# Mutating a nanobody against a Dyadobacter sorting domain protein

The target is a secretion system C-terminal sorting domain-containing protein from Dyadobacter, possibly just one domain of it.

Target: MAAIWNLDKKKTVESKRDVTISPNPARDEVQLCGMARMEVATIAVWTRAGQAISLKEKRNGTIDVSHLRPGLYSLVITCWDGSMISKRISIRR

Starting nanobody, numbered sequentially along the chain: QVQLVESGGGLVQAGGSLRLSCTASGRSISTYLMAWFRQAPGKERDRVSAITNDGERTWYHDSVKGRFTISRDNAKNTVYLQMNSLKPEDTAVYYCAARLVMTRNPPTNPWYWGQGTQVTVSS

All structures and binding outcomes here come from a structure prediction model, and none is measured in an assay.

## CDR3, CDR2 and the target's strands

The first mutant is Thr103Pro. In CDR3, Thr103 makes a backbone hydrogen bond to target Trp46 and rests against target Met84. The mutation is predicted to impair binding. Proline keeps the Met84 contact but loses the hydrogen bond, perhaps because its rigid ring fits the loop poorly in this arrangement. The starting design remains the running best.

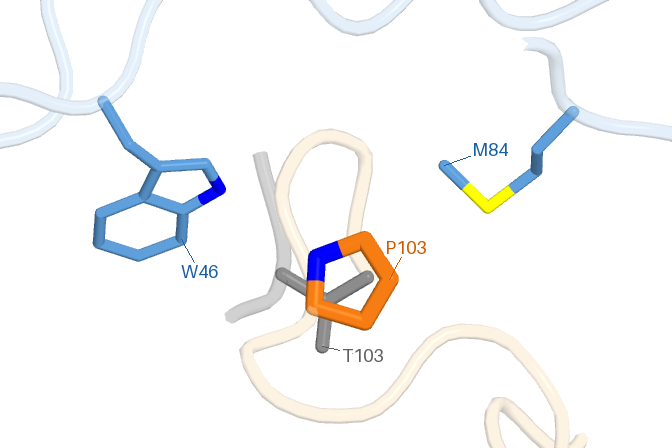
Thr103Pro beside target Trp46 and Met84, with the old side chain gray, the new one orange and target residues blue. Each close-up shows one of several predicted models, with close polar atoms joined by dashes; some don't hold up in repeat predictions, and the text doesn't count them.

Trp59Tyr changes a CDR2 residue that lies against target Trp80. Predicted binding is essentially unchanged, and the mutation is left behind. Tyrosine holds the same contact, and binder Arg47 now reaches Trp80 too. A smaller aromatic ring seems sufficient here.

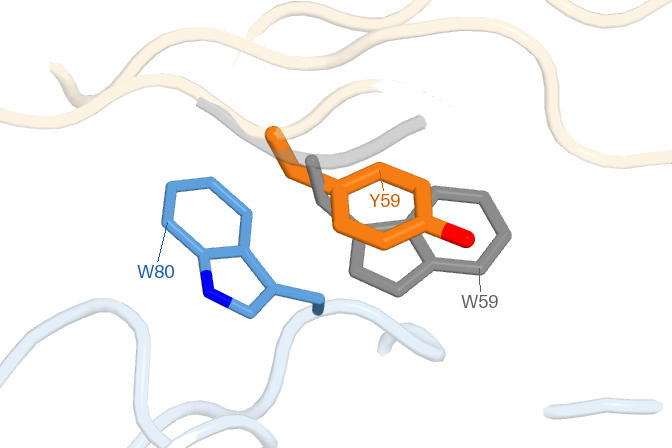
Trp59Tyr next to target Trp80.

In Arg99Leu, the outgoing CDR3 arginine touches target Gly82 and Met84 and hydrogen-bonds to the Gly82 backbone. This mutant is predicted to improve binding and becomes the running best. Leucine keeps both contacts without the hydrogen bond, while binder Asn109 loses touch with Met84. An uncharged side chain may suit this largely nonpolar patch, since it is cheaper to strip of water.

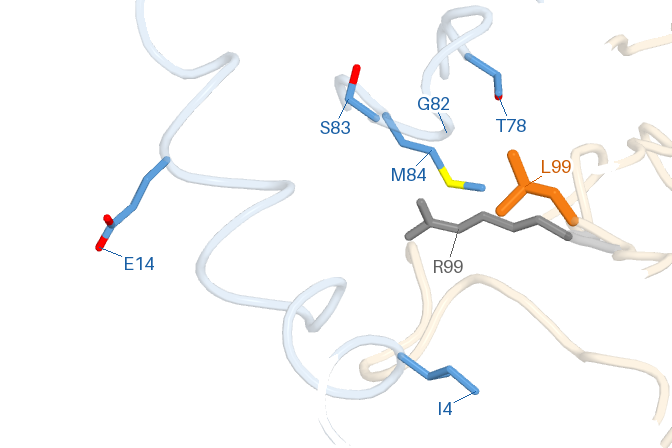
Arg99Leu with target Gly82, Met84 and their neighbours.

Met102Leu alters a CDR3 residue that only grazes target Trp46, Ala52 and Ser54. It makes no appreciable difference to predicted binding and is not kept. Leucine brushes target Ala44, Trp46 and Ser54 just as lightly, so the two hydrophobic side chains appear interchangeable.

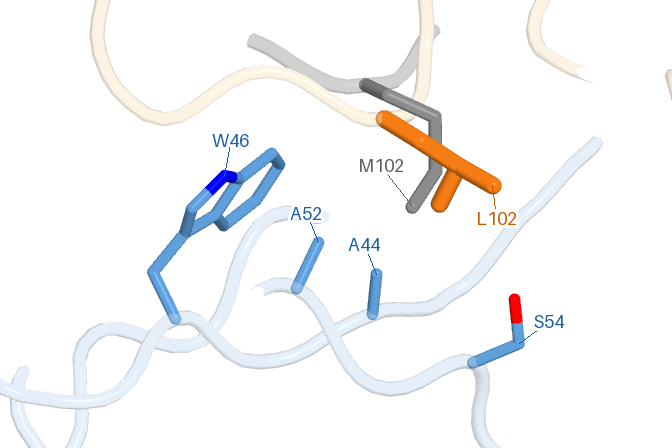
Met102Leu among target Ala44, Trp46, Ala52 and Ser54.

Leu100Asn also falls in CDR3, where the leucine has only a glancing contact with target Met84. The change is predicted to improve binding, and the running best now carries Leu99 and Asn100. Asparagine is equally remote from Met84, although binder Thr103 gains a contact with that methionine. Direct contacts at position 100 do not explain the gain, which may come from a change in loop shape.

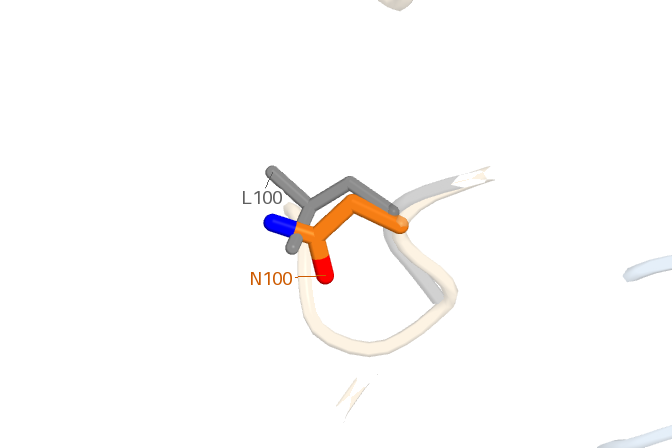
Leu100Asn, with no target residue close enough to be drawn.

Thr103Phe replaces the threonine that touches target Met84 and bonds through its backbone to target Trp46. Predicted binding stays level, so threonine is retained. Phenylalanine merely skims Trp46, both former interactions disappear, and binder Met102 leaves target Ala44. Why these losses cost nothing is unclear, but the hydrogen bond seems dispensable in this setting.

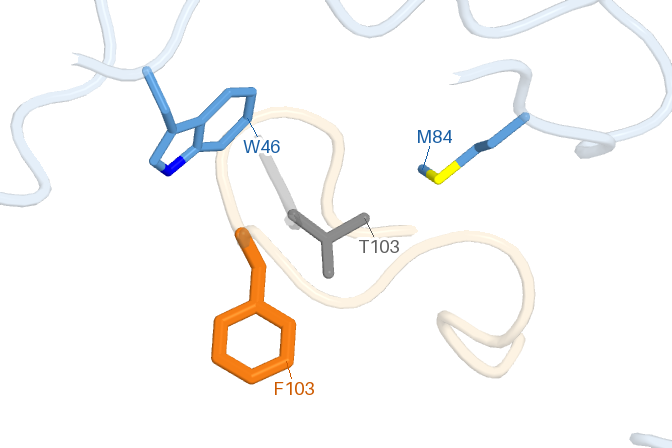
Thr103Phe near target Trp46 and Met84.

## CDR3 and CDR1 around target residues 80 to 84

Trp111Val/Tyr112Leu removes two aromatic rings from the end of CDR3. Trp111 contacts target Gly82, whereas Tyr112 has no consistent partner. The pair leaves predicted binding much as it was and is set aside. The nanobody repositions, bringing its Val111, Leu33, Ala35 and Ala97 against target Trp5, while Leu112 stays unengaged. The target's tryptophan may compensate by filling the space that the binder's vacates.

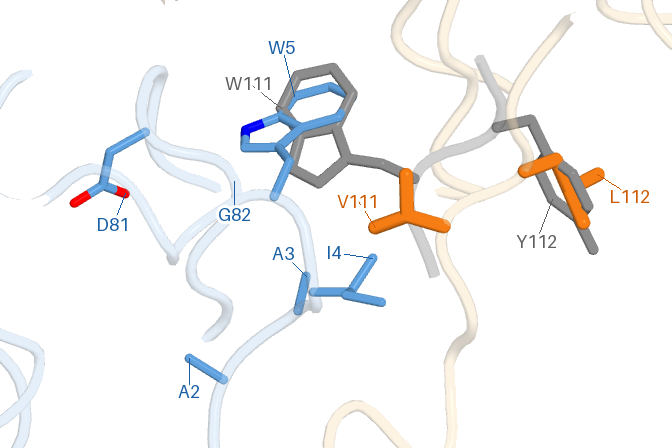
Trp111Val/Tyr112Leu with target Ile4, Trp5, Asp81 and Gly82.

In Leu99Arg/Pro106Val, the CDR3 leucine being replaced touches target Gly82 and Met84, and the proline touches target Val76 and Met84. The prediction shows no real change, and the running best stands. In an altered pose, Arg99 recovers its hydrogen bond to Gly82, Val106 keeps the proline's contacts, and binder Thr103 leaves Met84. Leucine's earlier advantage may therefore depend on its neighbours, or valine may offset its loss.

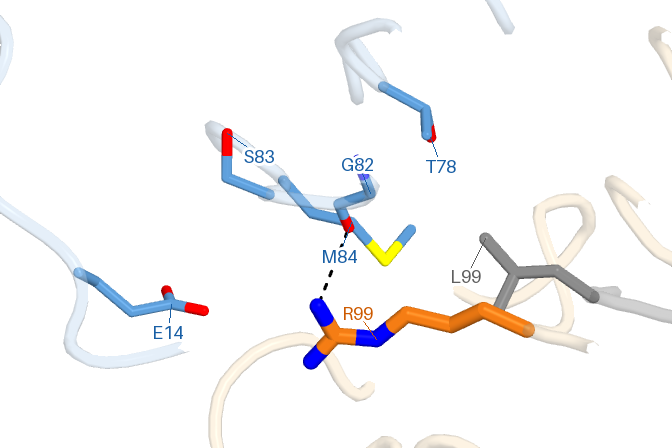
Leu99Arg near target Thr78, Gly82 and Met84.

Leu33Asp changes a CDR1 residue that sits against target Trp80. It is predicted to impair binding severely and is discarded. No reliable binding arrangement emerges, so the aspartate's contacts are unknown. The likely problem is that a carboxylate beside the indole ring would give up water without finding a compensating charge.

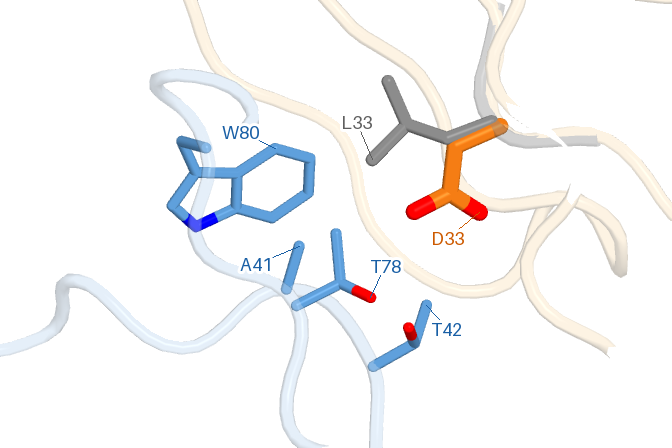
Leu33Asp, overlaid on the earlier design's pose, with target Ala41, Thr42, Thr78 and Trp80.

## The loops facing target Trp46 and Trp80

Thr103Pro/Pro110Glu combines two CDR3 mutations. Thr103 has its backbone bond to target Trp46 and its contact with Met84, while Pro110 touches target Ile4. Together they are predicted to improve binding, and both join the running best.

The nanobody settles differently around Trp46. Pro103 lies against it and keeps the backbone hydrogen bond, necessarily as the acceptor, because proline has no amide hydrogen. Binder Asn105 adds another backbone bond to Trp46, and Pro106 meets the same residue. Binder Met102 trades target Ala44 for Ser54, Val101 leaves target Thr42, and Arg104 loosens from Trp46. Glu110 has no lasting partner.

Closer engagement of Trp46 plausibly explains the gain, but neither mutation can take the credit alone. Thr103Pro was unfavorable by itself in the starting design, so its effect seems to depend on the surrounding sequence.

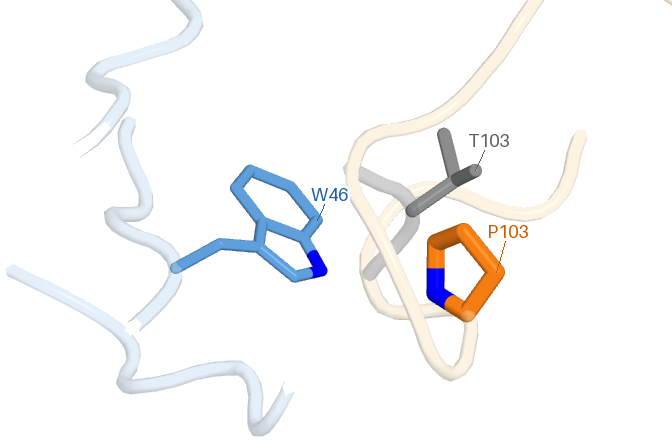
Thr103Pro at target Trp46, with the old binder overlaid on the new pose.

Pro106Ile replaces one of the CDR3 prolines now touching target Trp46. The effect on predicted binding is negligible, and proline stays. Isoleucine contacts target Ser74 instead, suggesting that a nonpolar residue here can exchange one partner for another.

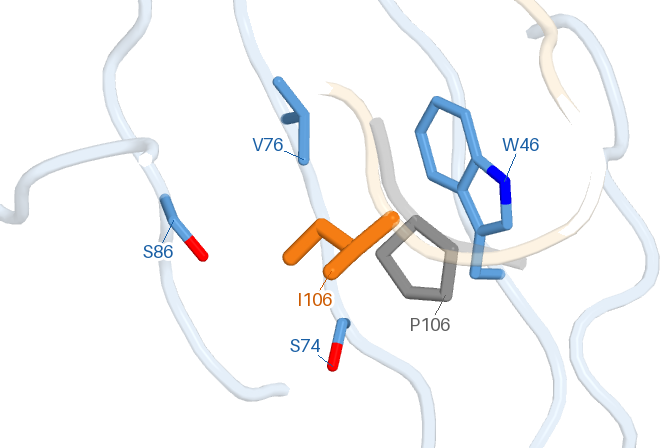
Pro106Ile among target Trp46, Ser74, Val76 and Ser86.

Arg57Phe/Pro106Arg spans two loops. In CDR2, Arg57 hydrogen-bonds to the backbone of target Val40 and Ala41 and leans on Trp80, while Pro106 touches target Trp46. This mutant is predicted to impair binding greatly and is dropped. The model cannot place it with confidence. Phenylalanine cannot make the arginine's hydrogen bonds, and a charge at 106 may suit its nonpolar surroundings poorly, so either mutation could be responsible.

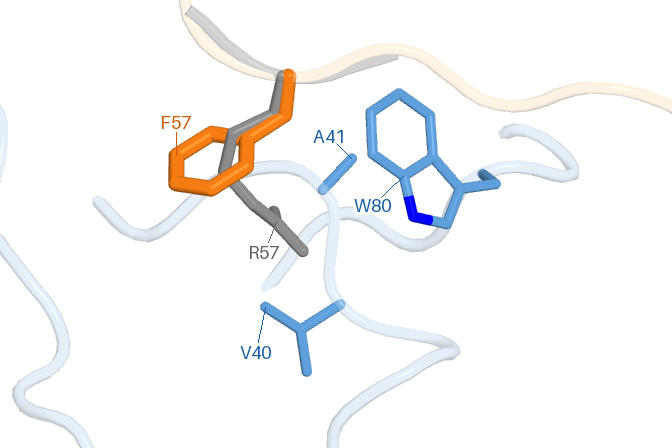
Arg57Phe, overlaid on the earlier design's pose, with target Val40, Ala41 and Trp80.

Asn105Asp alters the CDR3 asparagine whose backbone bonds to target Trp46. Binding is predicted to hold steady, and the mutation is not adopted. Aspartate preserves the bond, as is reasonable for an interaction made by the main chain.

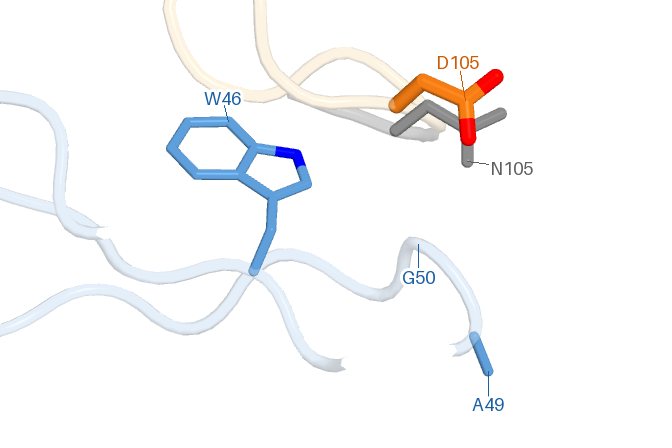
Asn105Asp beside target Trp46, Ala49 and Gly50.

## CDR2 and its neighbours at the interface

Ile51Tyr changes a CDR2 residue at the very fringe of target Trp80. The substitution is predicted to impair binding, so isoleucine remains. Tyrosine engages Trp80 no more closely, and the contacts do not account for the decline. This position usually points into a nanobody's core, where a bulky ring could disturb the support for CDR2.

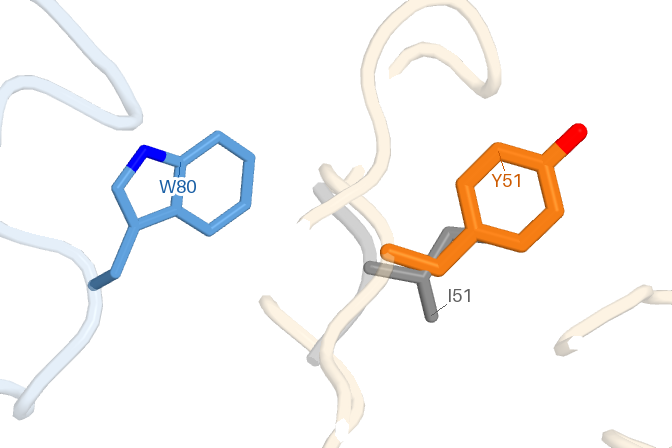
Ile51Tyr near target Trp80.

Trp59Met/Met102Asn replaces the CDR2 tryptophan against target Trp80 and the CDR3 methionine against target Ala52, Ile53 and Ser54. The combination is predicted to impair binding and goes no further. Met59 still touches Trp80, and binder Trp113 gains target Trp5. Asn102 keeps Ala52 and hydrogen-bonds to Ser54, but loses Ile53. The tolerated Tyr59 and Leu102 preserved aromatic and hydrophobic character respectively, and giving up either property may be the cost here.

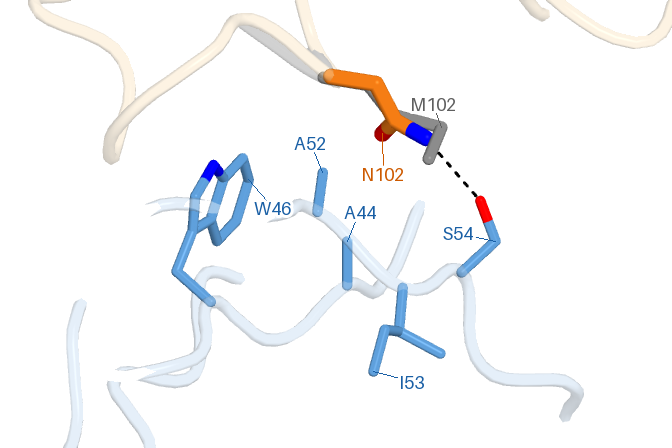
Met102Asn with target Ala52, Ile53, Ser54 and nearby residues.

Thr52Trp replaces a CDR2 threonine nestled among target Ala41, Thr42 and Trp80. A large predicted impairment of binding follows, and the mutant is rejected. It yields no trustworthy model of the complex. A space that fits threonine probably cannot accommodate an indole ring.

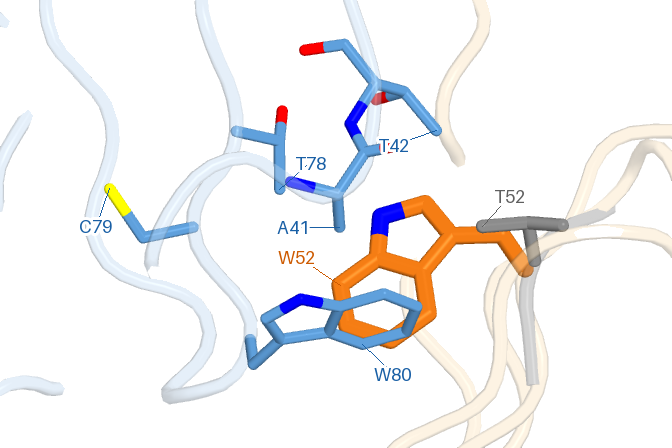
Thr52Trp, overlaid on the earlier design's pose, with target Ala41, Thr42, Thr78 and Trp80.

Ile51Phe/Thr58Tyr changes two CDR2 residues that scarcely reach target Trp80. These mutations are predicted to impair binding, leaving the running best in place. Both rings remain marginal to Trp80, so the contacts offer no explanation. The result agrees with Ile51Tyr in suggesting that position 51 resists aromatic bulk, though Tyr58 may contribute.

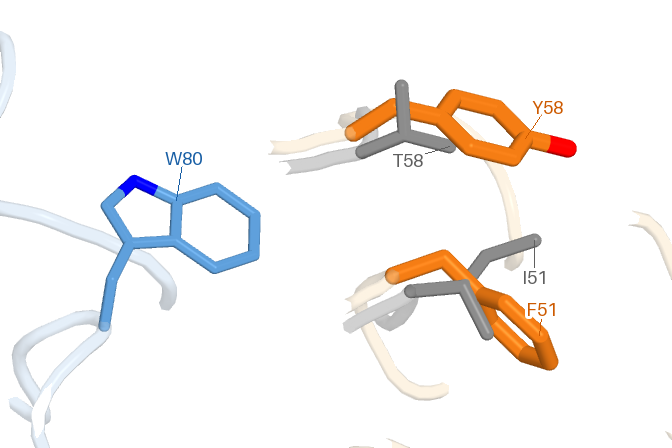
Ile51Phe/Thr58Tyr near target Trp80.

## CDR3 beside target Gly82 and Trp46

Leu99Gly/Arg104Ser shortens two side chains. Leu99 rests on target Gly82 and Met84, while Arg104 lightly brushes target Trp46, Gly50 and Gln51. The pair is predicted to impair binding sharply and is not carried forward.

Gly99 makes no persistent contact, and Ser104 only skims target Met1 and Trp46. As the nanobody moves, its Arg47 leaves target Asp81, its Thr52 leaves target Thr42, and its Glu56 loses a salt bridge to target Lys56. Binder Arg57 gains target Val40 and a salt bridge to target Glu57, and Met102 regains target Ala44, evidently without making up the deficit. Glycine is the likelier cause, since it removes packing and adds flexibility, but it is not tested alone.

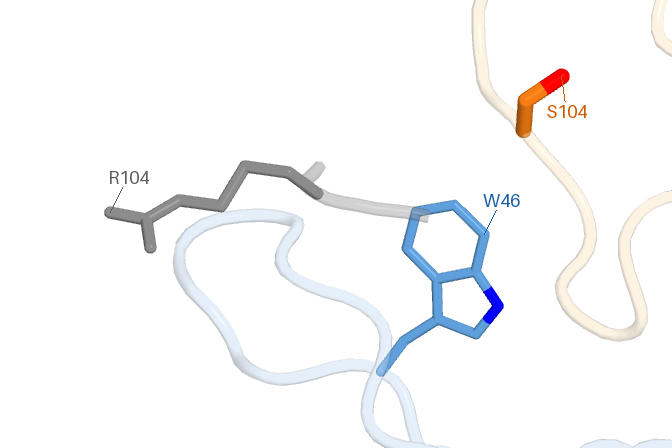
Arg104Ser near target Trp46, with the old binder overlaid on the new pose.

In Arg104Ile/Asn105His, the arginine is again the one skirting target Trp46, Gly50 and Gln51, and the asparagine bonds through its backbone to Trp46. Predicted binding is about the same, and neither mutation is kept. Ile104 has the same faint contacts, while His105 loses the bond and just brushes Trp46 and Gly50. This edge of the loop appears tolerant.

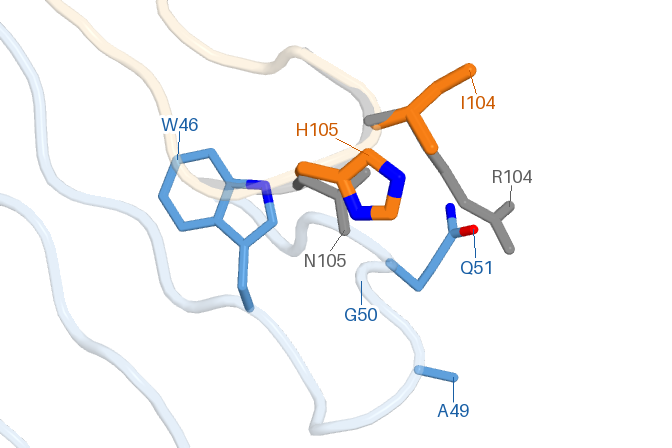
Arg104Ile/Asn105His with target Trp46, Ala49, Gly50 and Gln51.

## What the target wants from a binder

The overall best design carries Arg99Leu/Leu100Asn/Thr103Pro/Pro110Glu. It is predicted to improve binding greatly over the start, and its interface is modelled with confidence.

Final nanobody: QVQLVESGGGLVQAGGSLRLSCTASGRSISTYLMAWFRQAPGKERDRVSAITNDGERTWYHDSVKGRFTISRDNAKNTVYLQMNSLKPEDTAVYYCAALNVMPRNPPTNEWYWGQGTQVTVSS

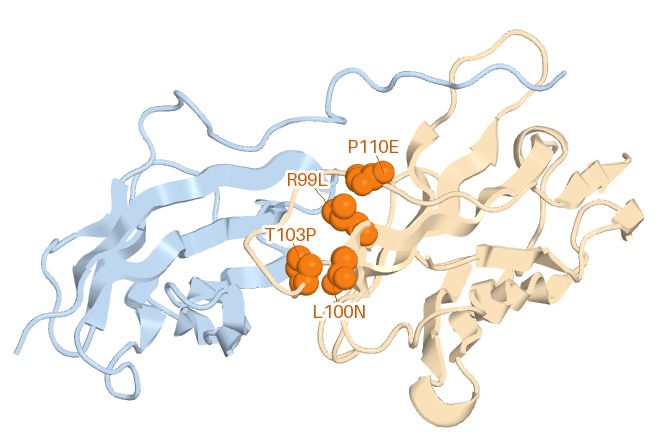
The final complex, with the target pale blue, the binder pale orange and side chains that differ from the start as orange spheres.

Around target Trp80, the predictions favor a close-fitting group of binder residues: hydrophobic Leu33, small Ala50 and Thr52, and an aromatic ring at 59. Binder Arg57 completes this group and bonds to the backbone of target Val40 and Ala41, with binder Glu56 pairing with target Lys56 nearby.

Along the target's strands, the predictions favor a mostly nonpolar CDR3. Leu99 covers target Gly82 and Met84, Val101 meets target Thr78, and a hydrophobic residue at 102 lies by target residues 52 to 54. Prolines 103, 106 and 107 gather around target Trp46, supported by backbone hydrogen bonds from 103 and 105. Asn100 is favored despite little direct contact, and Pro103 only in the background that includes Glu110. Framework Arg45, Tyr95 and Trp113 extend the interface to target Trp5 and Leu7, while binder positions 104 to 106 allow some variation.

The clearest things to avoid, by these predictions, are a negative charge at binder position 33, a bulky side chain at 52 and an aromatic ring at 51. Removing Arg57, putting glycine at 99 or making 102 polar also looks risky, although each is tested only alongside another mutation.